# Nanobody variants against a ribonucleotide reductase stimulatory protein

The target is the ribonucleotide reductase stimulatory protein from Lactobacillales.

Target sequence: MKVVYFTVTGQTRRFVKKLAVSDPYEIDGIDPEHEVNEPFVLIVPSYSDPAITEPVDEFLSYGTNSKNLKGIVGNGNRNFAELFIITAKELAHKYQKPIIYAFEFNGTPRDVENFRKAVKKLES

Starting nanobody, numbered sequentially along the chain: QLQLVESGGGLVQAGGSMRLSCAASGSISGYIMGWHRQAPGKQRELVAAIKNKFTYYDDSVKGRFTISRDNTKNTVYLQMNSLKVEDTAVYYCARAGPFDNGPEYWGQGTQVTVSS

Folding the sequences together gives this model.
């Protein structure tokens, strides 16, 4: 499963590095219009300011990307309880795609294991 | 910097209703807004939060409290119905920072006292 992700602070990139997946794609905040021509999962951090996450929406609306999106993984800060993955929740609602996993900050080894299980279940 | 000012608190009988307001000095559009409360001798706890159409309520207030916002007035509301003595606390309005850092801006609070 292709991994696509976004980050501003680098937390999401640190998690993706722990996954040790081949050829992950980082959404470019300046030039997000890039087509991923295969099934993928999106890992997205939660930011309160909507302007910060606008490139993710631009990416997903470009070409066939929304059709190839299979699941969303959110990361964030639990200080606002279940809204801690609010960006993932907003995108899941807009594109009608499932949230398959959630973790805090850059994730733990347990989060890596659980992410892999969630992706495998999505593929089955 | 961004200022938040709560109003609408006071004394109310158990079973009564009260509406809190939180006026912001700047835009709140798109940000997570929350209401927290702190009872005497307790830690400050999240009561309700809102971002766009997504809401959260603590289990102790579900069905009784409603959070809402008016972005054109930069104001957040907490409608509190069926008030209990246990709801007695100082209520604080908060806004998240632009990233996932949690509550960054706080008001000074408004006292809510529920008498039996």
């Amino acid at each position: 499963m292709k991994v696509v992700y976004f980050t501003v602070t680098g937390q999401t990139r640190r998690f993706v590095k722990k996954l040790a997946v081949s050829d992950p794609y980082e959404i470019d905040g300046i030039d997000p219009e890039h087509e991923v021509n295969e099934p993928f999962v999106l890992i997205v951090p939660s930011y309160s300011d909507p302007a910060i996450t606008e490139p993710v929406d631009e990416f997903l609306s470009y070409g066939t990307n929304s059709k190839n999106l299979k699941g969303i993984v959110g990361n964030g800060n639990r200080n606002f309880a279940e809204l801690f993955i609010i960006t993932a929740k907003e995108l899941a609602h807009k594109y009608q795609k499932p949230i398959i996993y959630a973790f805090e900050f850059n994730g733990t080894p347990r989060d890596v294991e659980n992410f892999r299980k969630a992706v495998k279940k999505l593929e089955s | 910097q961004l200022q938040l000012v709560e109003s609408g608190g006071g004394l109310v009988q158990a079973g009564g209703s009260m509406r809190l307001s939180c006026a912001a000095s700047g835009s709140i559009s798109g940000y997570i807004m929350g209401w927290h409360r702190q009872a005497p001798g307790k830690q400050r706890e999240l009561v309700a939060a809102i971002k766009n159409k997504f809401t959260y309520y603590d289990d102790s207030v579900k069905g009784r409290f409603t959070i809402s916002r008016d972005n054109t007035k930069n104001t957040v509301y907490l409608q509190m119905n069926s008030l209990k003595v246990e709801d007695t606390a100082v209520y604080y309005c908060a806004r998240a920072g632009p990233f996932d850092n949690g509550p960054e801006y706080w008001g000074q609070g408004t006292q809510v006292t529920v008498s039996s």

All structures and binding outcomes here are computed predictions, not measurements.

## 1. Valine in place of Ala49

The binder's Ala49, in CDR2, lightly touches target Phe80 and Leu83. The valine variant is dropped, as it is predicted to bind worse. It has no reliable pose, perhaps because a branched side chain crowds these residues.

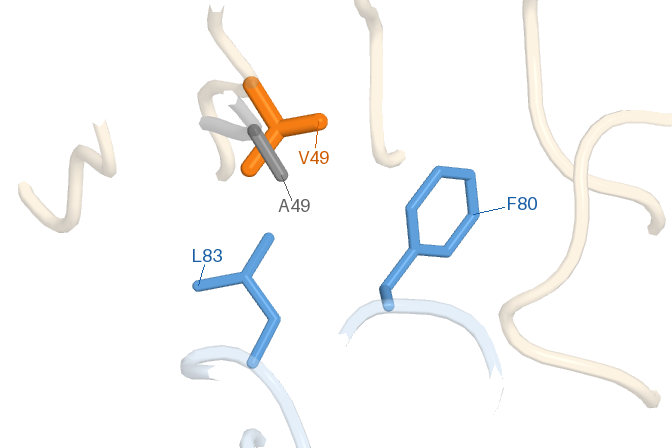
Binder Ala49 (old side chain, gray) and valine (new, orange), with target Phe80 and Leu83 (blue). Throughout, dashed lines are the polar contacts of just the one model drawn; the text follows the consensus of the predictions, so the two can differ.

## 2. Leucine in place of Pro98

In CDR3, Pro98 makes backbone-to-backbone hydrogen bonds with target Ser48 and Asp49. The predicted outcome of leucine is a less stable complex. Its placement is uncertain, but proline's rigid ring may be what aligns the loop for those bonds.

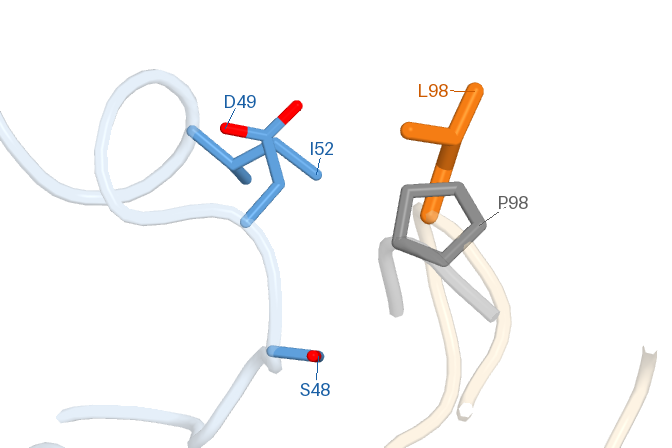
Leucine replacing Pro98, with target Ser48, Asp49 and Ile52.

## 3. Aspartate in place of Ala96

Ala96 in CDR3 rests against target Phe80. Introducing aspartate decreases predicted affinity. No dependable pose emerges, and burying a charge beside a nonpolar ring is a likely cost.

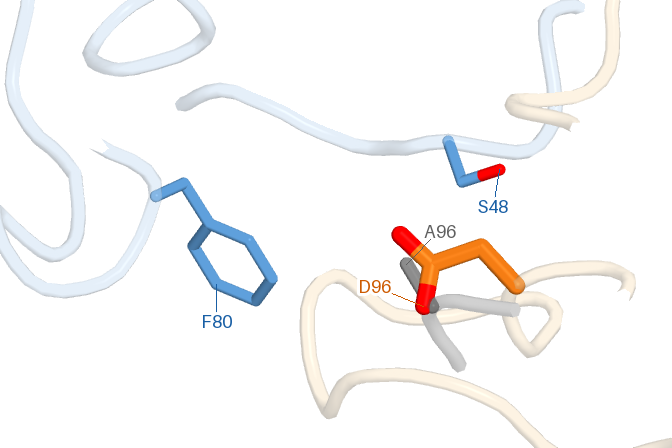
Aspartate replacing Ala96, with target Ser48 and Phe80.

## 4. Tyrosine in place of Gly30

Gly30 in CDR1 grazes target Ser48 and Pro50. If tyrosine goes in, the current lead is predicted to be outperformed, so the change is kept.

Tyr30 packs against target Pro50, and this pairing of rings plausibly explains the gain. Binder Ile32 also gains contact with target Leu83, and binder Lys51 a hydrogen bond to the target's Ser48 backbone. Some contacts disappear, including binder Pro98's bond to that serine.

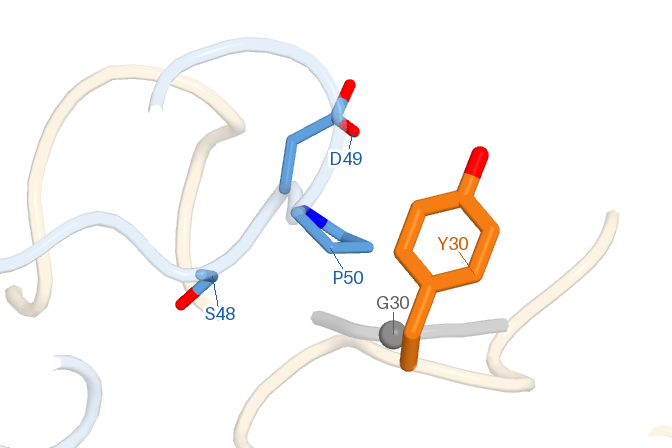
Tyrosine replacing Gly30, with target Ser48, Asp49 and Pro50.

## 5. Tyrosine in place of Gly97

Gly97 in CDR3 just reaches target Ser48. This variant is dropped, with far worse predicted binding. Its position is unresolved; the loop may lack room for a ring or need glycine's flexibility.

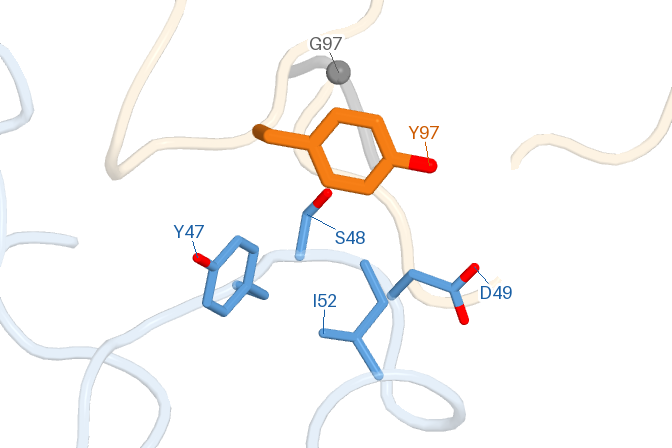
Tyrosine replacing Gly97, with target Tyr47, Ser48, Asp49 and Ile52.

## 6. Serine in place of Tyr56

Tyr56 in CDR2 lies against target Ala81, Glu82 and Leu83. Serine destabilizes the modelled complex. Its contacts cannot be assigned reliably, but it is probably too small to cover this patch.

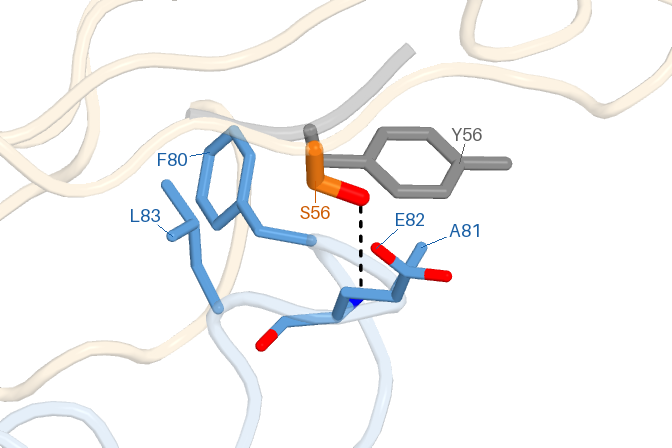
Serine replacing Tyr56, with target Phe80, Ala81, Glu82 and Leu83.

## 7. Histidine in place of Ala96

In the current lead, Ala96 still meets target Phe80. Introducing histidine sharply decreases predicted affinity and leaves the pose uncertain. Together with aspartate, this suggests a site suited to something small and nonpolar.

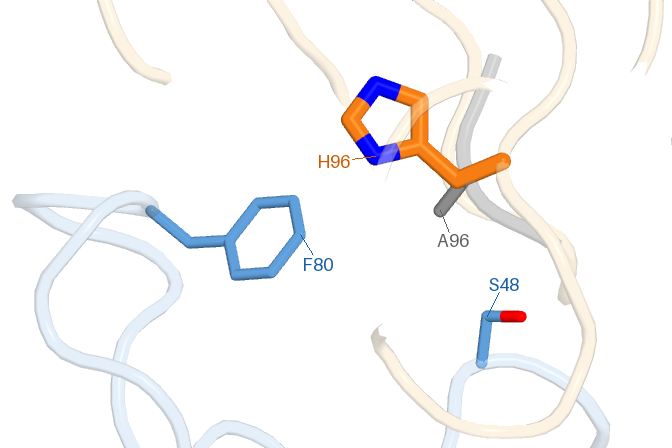
Histidine replacing Ala96, with target Ser48 and Phe80.

## 8. Lysine in place of Asn52

Asn52 in CDR2 hydrogen-bonds to target Glu90. If lysine goes in, the current lead is expected to remain much the better binder. The candidate has no trustworthy pose. Although lysine complements glutamate's charge, it may be too long to reproduce asparagine's bond.

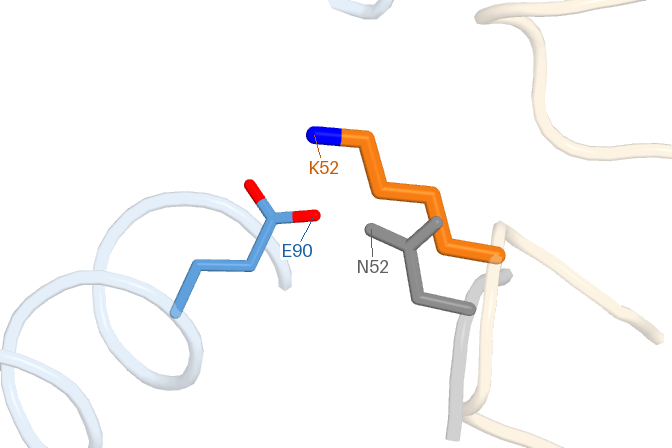
Lysine replacing Asn52, with target Glu90.

## 9. Isoleucine in place of Lys53

Lys53 in CDR2 leans on target His93 and hydrogen-bonds to it. The isoleucine variant is a keeper, predicted to bind better.

Ile53 retains the packing without the hydrogen bond, while binder Pro98 loses its packing against target Asp49. A compact nonpolar side chain may cover the histidine ring at less cost than a flexible, charged one.

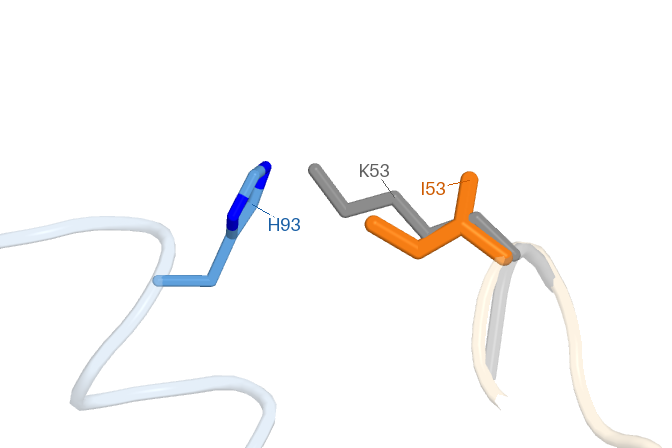
Isoleucine replacing Lys53, with target His93.

## 10. Histidine in place of Lys51

Lys51 in CDR2 touches target Ile86, forms a salt bridge with target Glu90 and hydrogen-bonds to the target's Ser48 backbone. The computed outcome of histidine is a much less stable complex, with no clear pose. Shorter and mostly neutral, histidine probably cannot sustain the salt bridge.

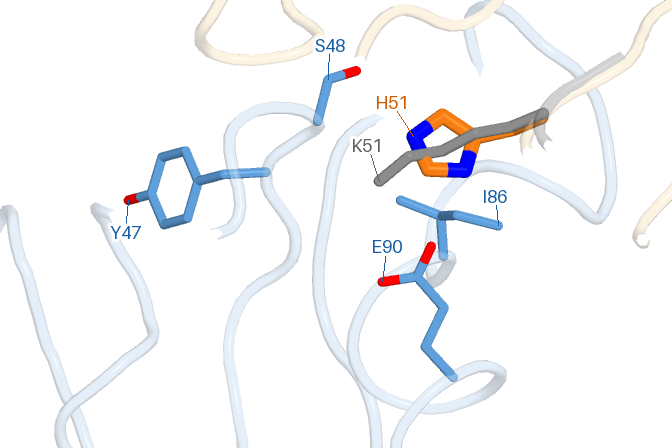
Histidine replacing Lys51, with target Tyr47, Ser48, Ile86 and Glu90.

## 11. Tryptophan in place of Phe54

Phe54 in CDR2 covers Ile86, Lys89, Glu90 and His93 on a target helix. Introducing tryptophan leaves predicted affinity about the same, so phenylalanine stays.

Trp54 covers the same residues, suggesting that either aromatic fits. Binder Tyr56 and Phe99 lose contact with target Leu83 and Tyr47, respectively.

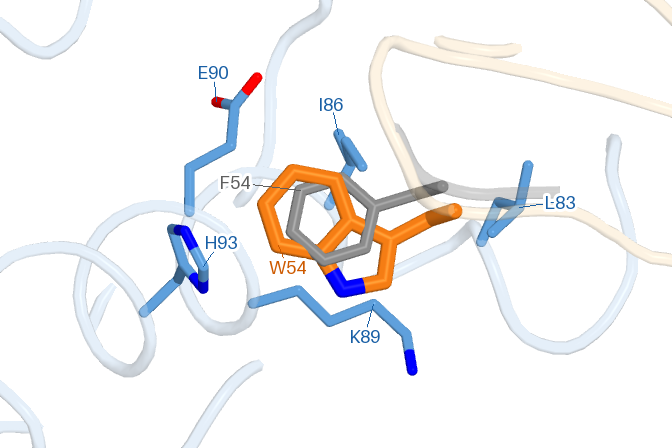
Tryptophan replacing Phe54, with target Ile86, Lys89, Glu90 and His93.

## 12. Valine in place of Phe54

This change also replaces the ring lying along the target helix from Ile86 to His93. If it goes ahead, the current lead is predicted to be the better binder by far. The candidate cannot be placed with confidence. Valine is nonpolar but probably too short to span the surface both aromatics cover.

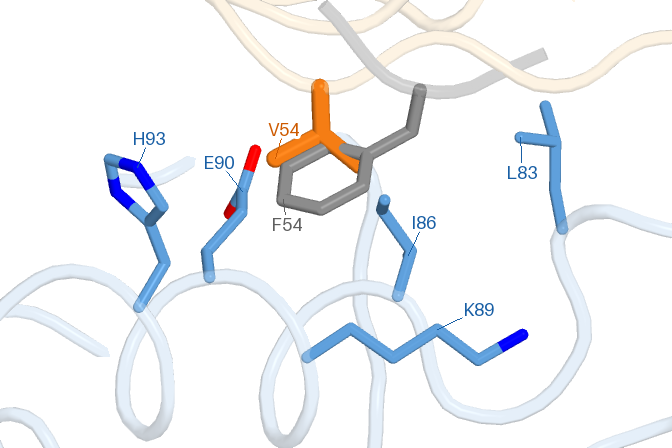
Valine replacing Phe54, with target Ile86, Lys89, Glu90 and His93.

## 13. Serine in place of Pro103

Pro103 in CDR3 sits against target Phe80. The serine variant is dropped, as its predicted binding is far worse. The pose is unreliable, but serine may sacrifice both nonpolar contact and loop stiffness.

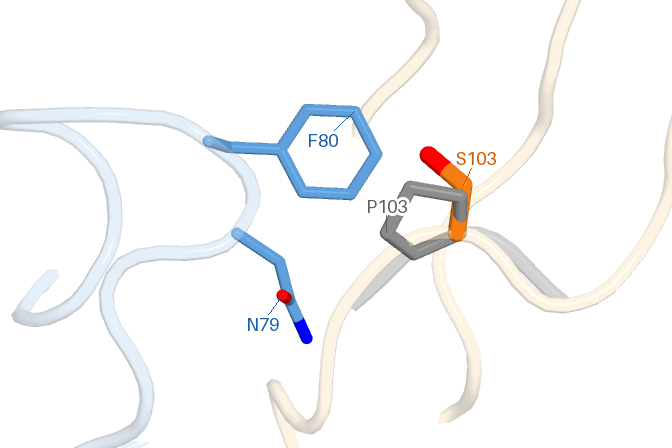
Serine replacing Pro103, laid onto the earlier design's pose, with target Asn79 and Phe80.

## 14. Glycine in place of Ile50

Ile50 in CDR2 only brushes target Leu83. The predicted outcome of glycine is a far more stable complex, and the change is carried forward.

Gly50 also only brushes that leucine. The binder loses Lys51's hydrogen bond to target Ser48, Tyr56's contact with target Leu83 and Ala96's with target Phe80. These contacts do not explain the gain, though glycine might relieve strain in CDR2.

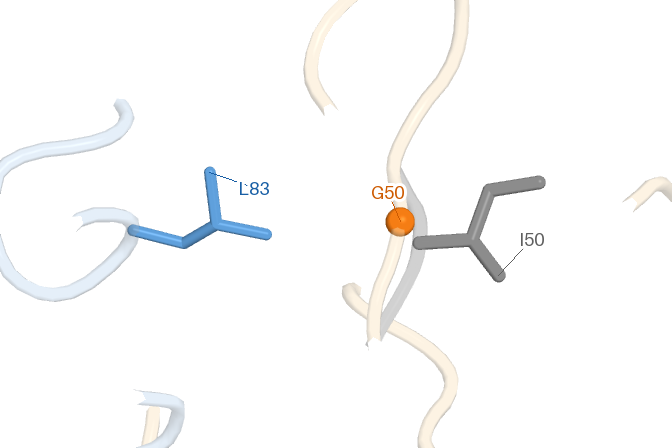
Glycine replacing Ile50, with target Leu83.

## 15. Glutamine in place of Tyr56

The binder's Tyr56 now contacts target Ala81 and Glu82. Introducing glutamine greatly decreases predicted affinity, and no convincing pose results. Since serine also loses here, the broad ring probably matters more than a polar group.

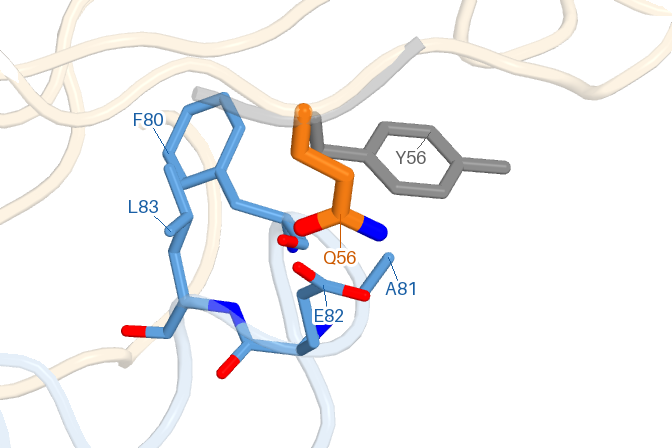
Glutamine replacing Tyr56, laid onto the earlier design's pose, with target Phe80, Ala81, Glu82 and Leu83.

## 16. Tyrosine in place of Asp100

Asp100 in CDR3 skims target Tyr47, Ser48, Asn77 and Asn79. If tyrosine goes in, the current lead is roughly matched in predicted binding, so aspartate stays. Tyr100 packs against target Asn79 and hydrogen-bonds to it, but this may merely offset lost interactions with water.

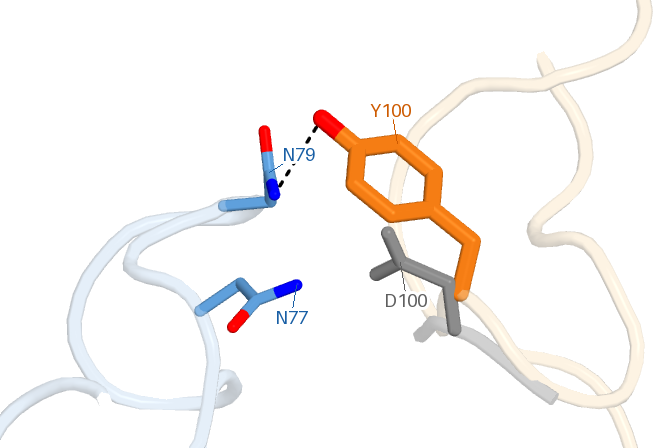
Tyrosine replacing Asp100, with target Asn77 and Asn79.

## 17. Proline in place of Ile53

The binder's Ile53 rests on target His93. The proline variant brings no clear gain or loss in predicted binding, and isoleucine stays. Pro53 makes no persistent target contact, so isoleucine's advantage may owe more to removing lysine than to packing.

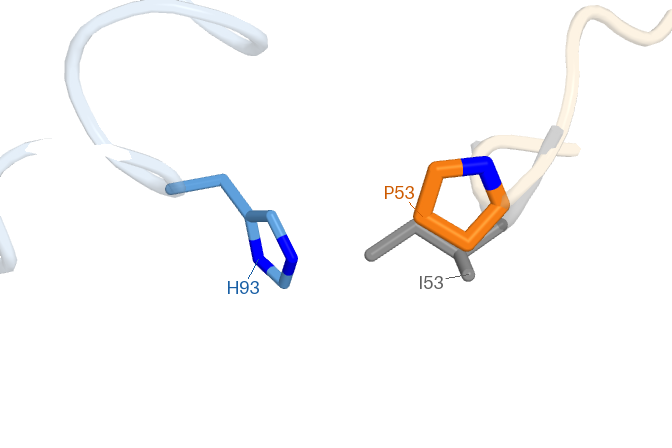
Proline replacing Ile53, with target His93.

## What this target wants from a binder

The best design is candidate 14, which combines Tyr30, Gly50 and Ile53 and is predicted to bind far better than the start.

Final sequence: QLQLVESGGGLVQAGGSMRLSCAASGSISYYIMGWHRQAPGKQRELVAAGKNIFTYYDDSVKGRFTISRDNTKNTVYLQMNSLKVEDTAVYYCARAGPFDNGPEYWGQGTQVTVSS

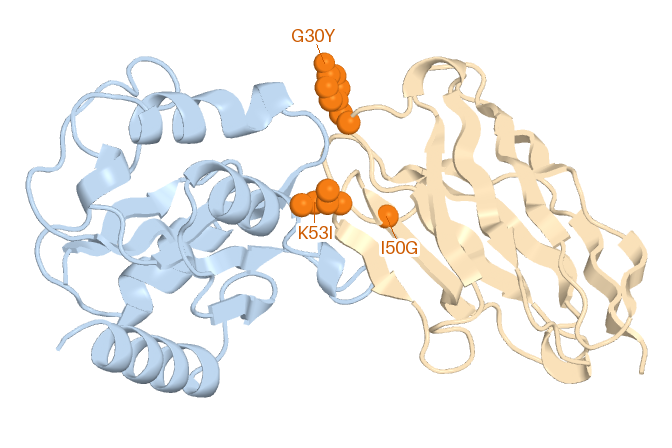
The final complex, with the target pale blue, the binder pale orange and side chains that differ from the start as orange spheres.

Around target Phe80, the predictions favor a close, largely nonpolar fit from binder Ile32, His36, Leu46, Ala49 and Pro103. They prefer alanine at binder positions 49 and 96, and glycine at 50.

Along the target helix, they favor binder Lys51 for its salt bridge to target Glu90, asparagine at 52, isoleucine or proline at 53, and a large aromatic at 54. Tyrosine suits binder position 56, against target Ala81 and Glu82, and position 30, against target Pro50. In CDR3, Gly97 and Pro98 supply backbone hydrogen bonds to target Ser48 and Asp49.

In the binder, the predictions argue against adding bulk at 49, 96 or 97, placing lysine at 52 or 53, removing the aromatic rings at 54 and 56, and giving up Lys51, Pro98 or Pro103.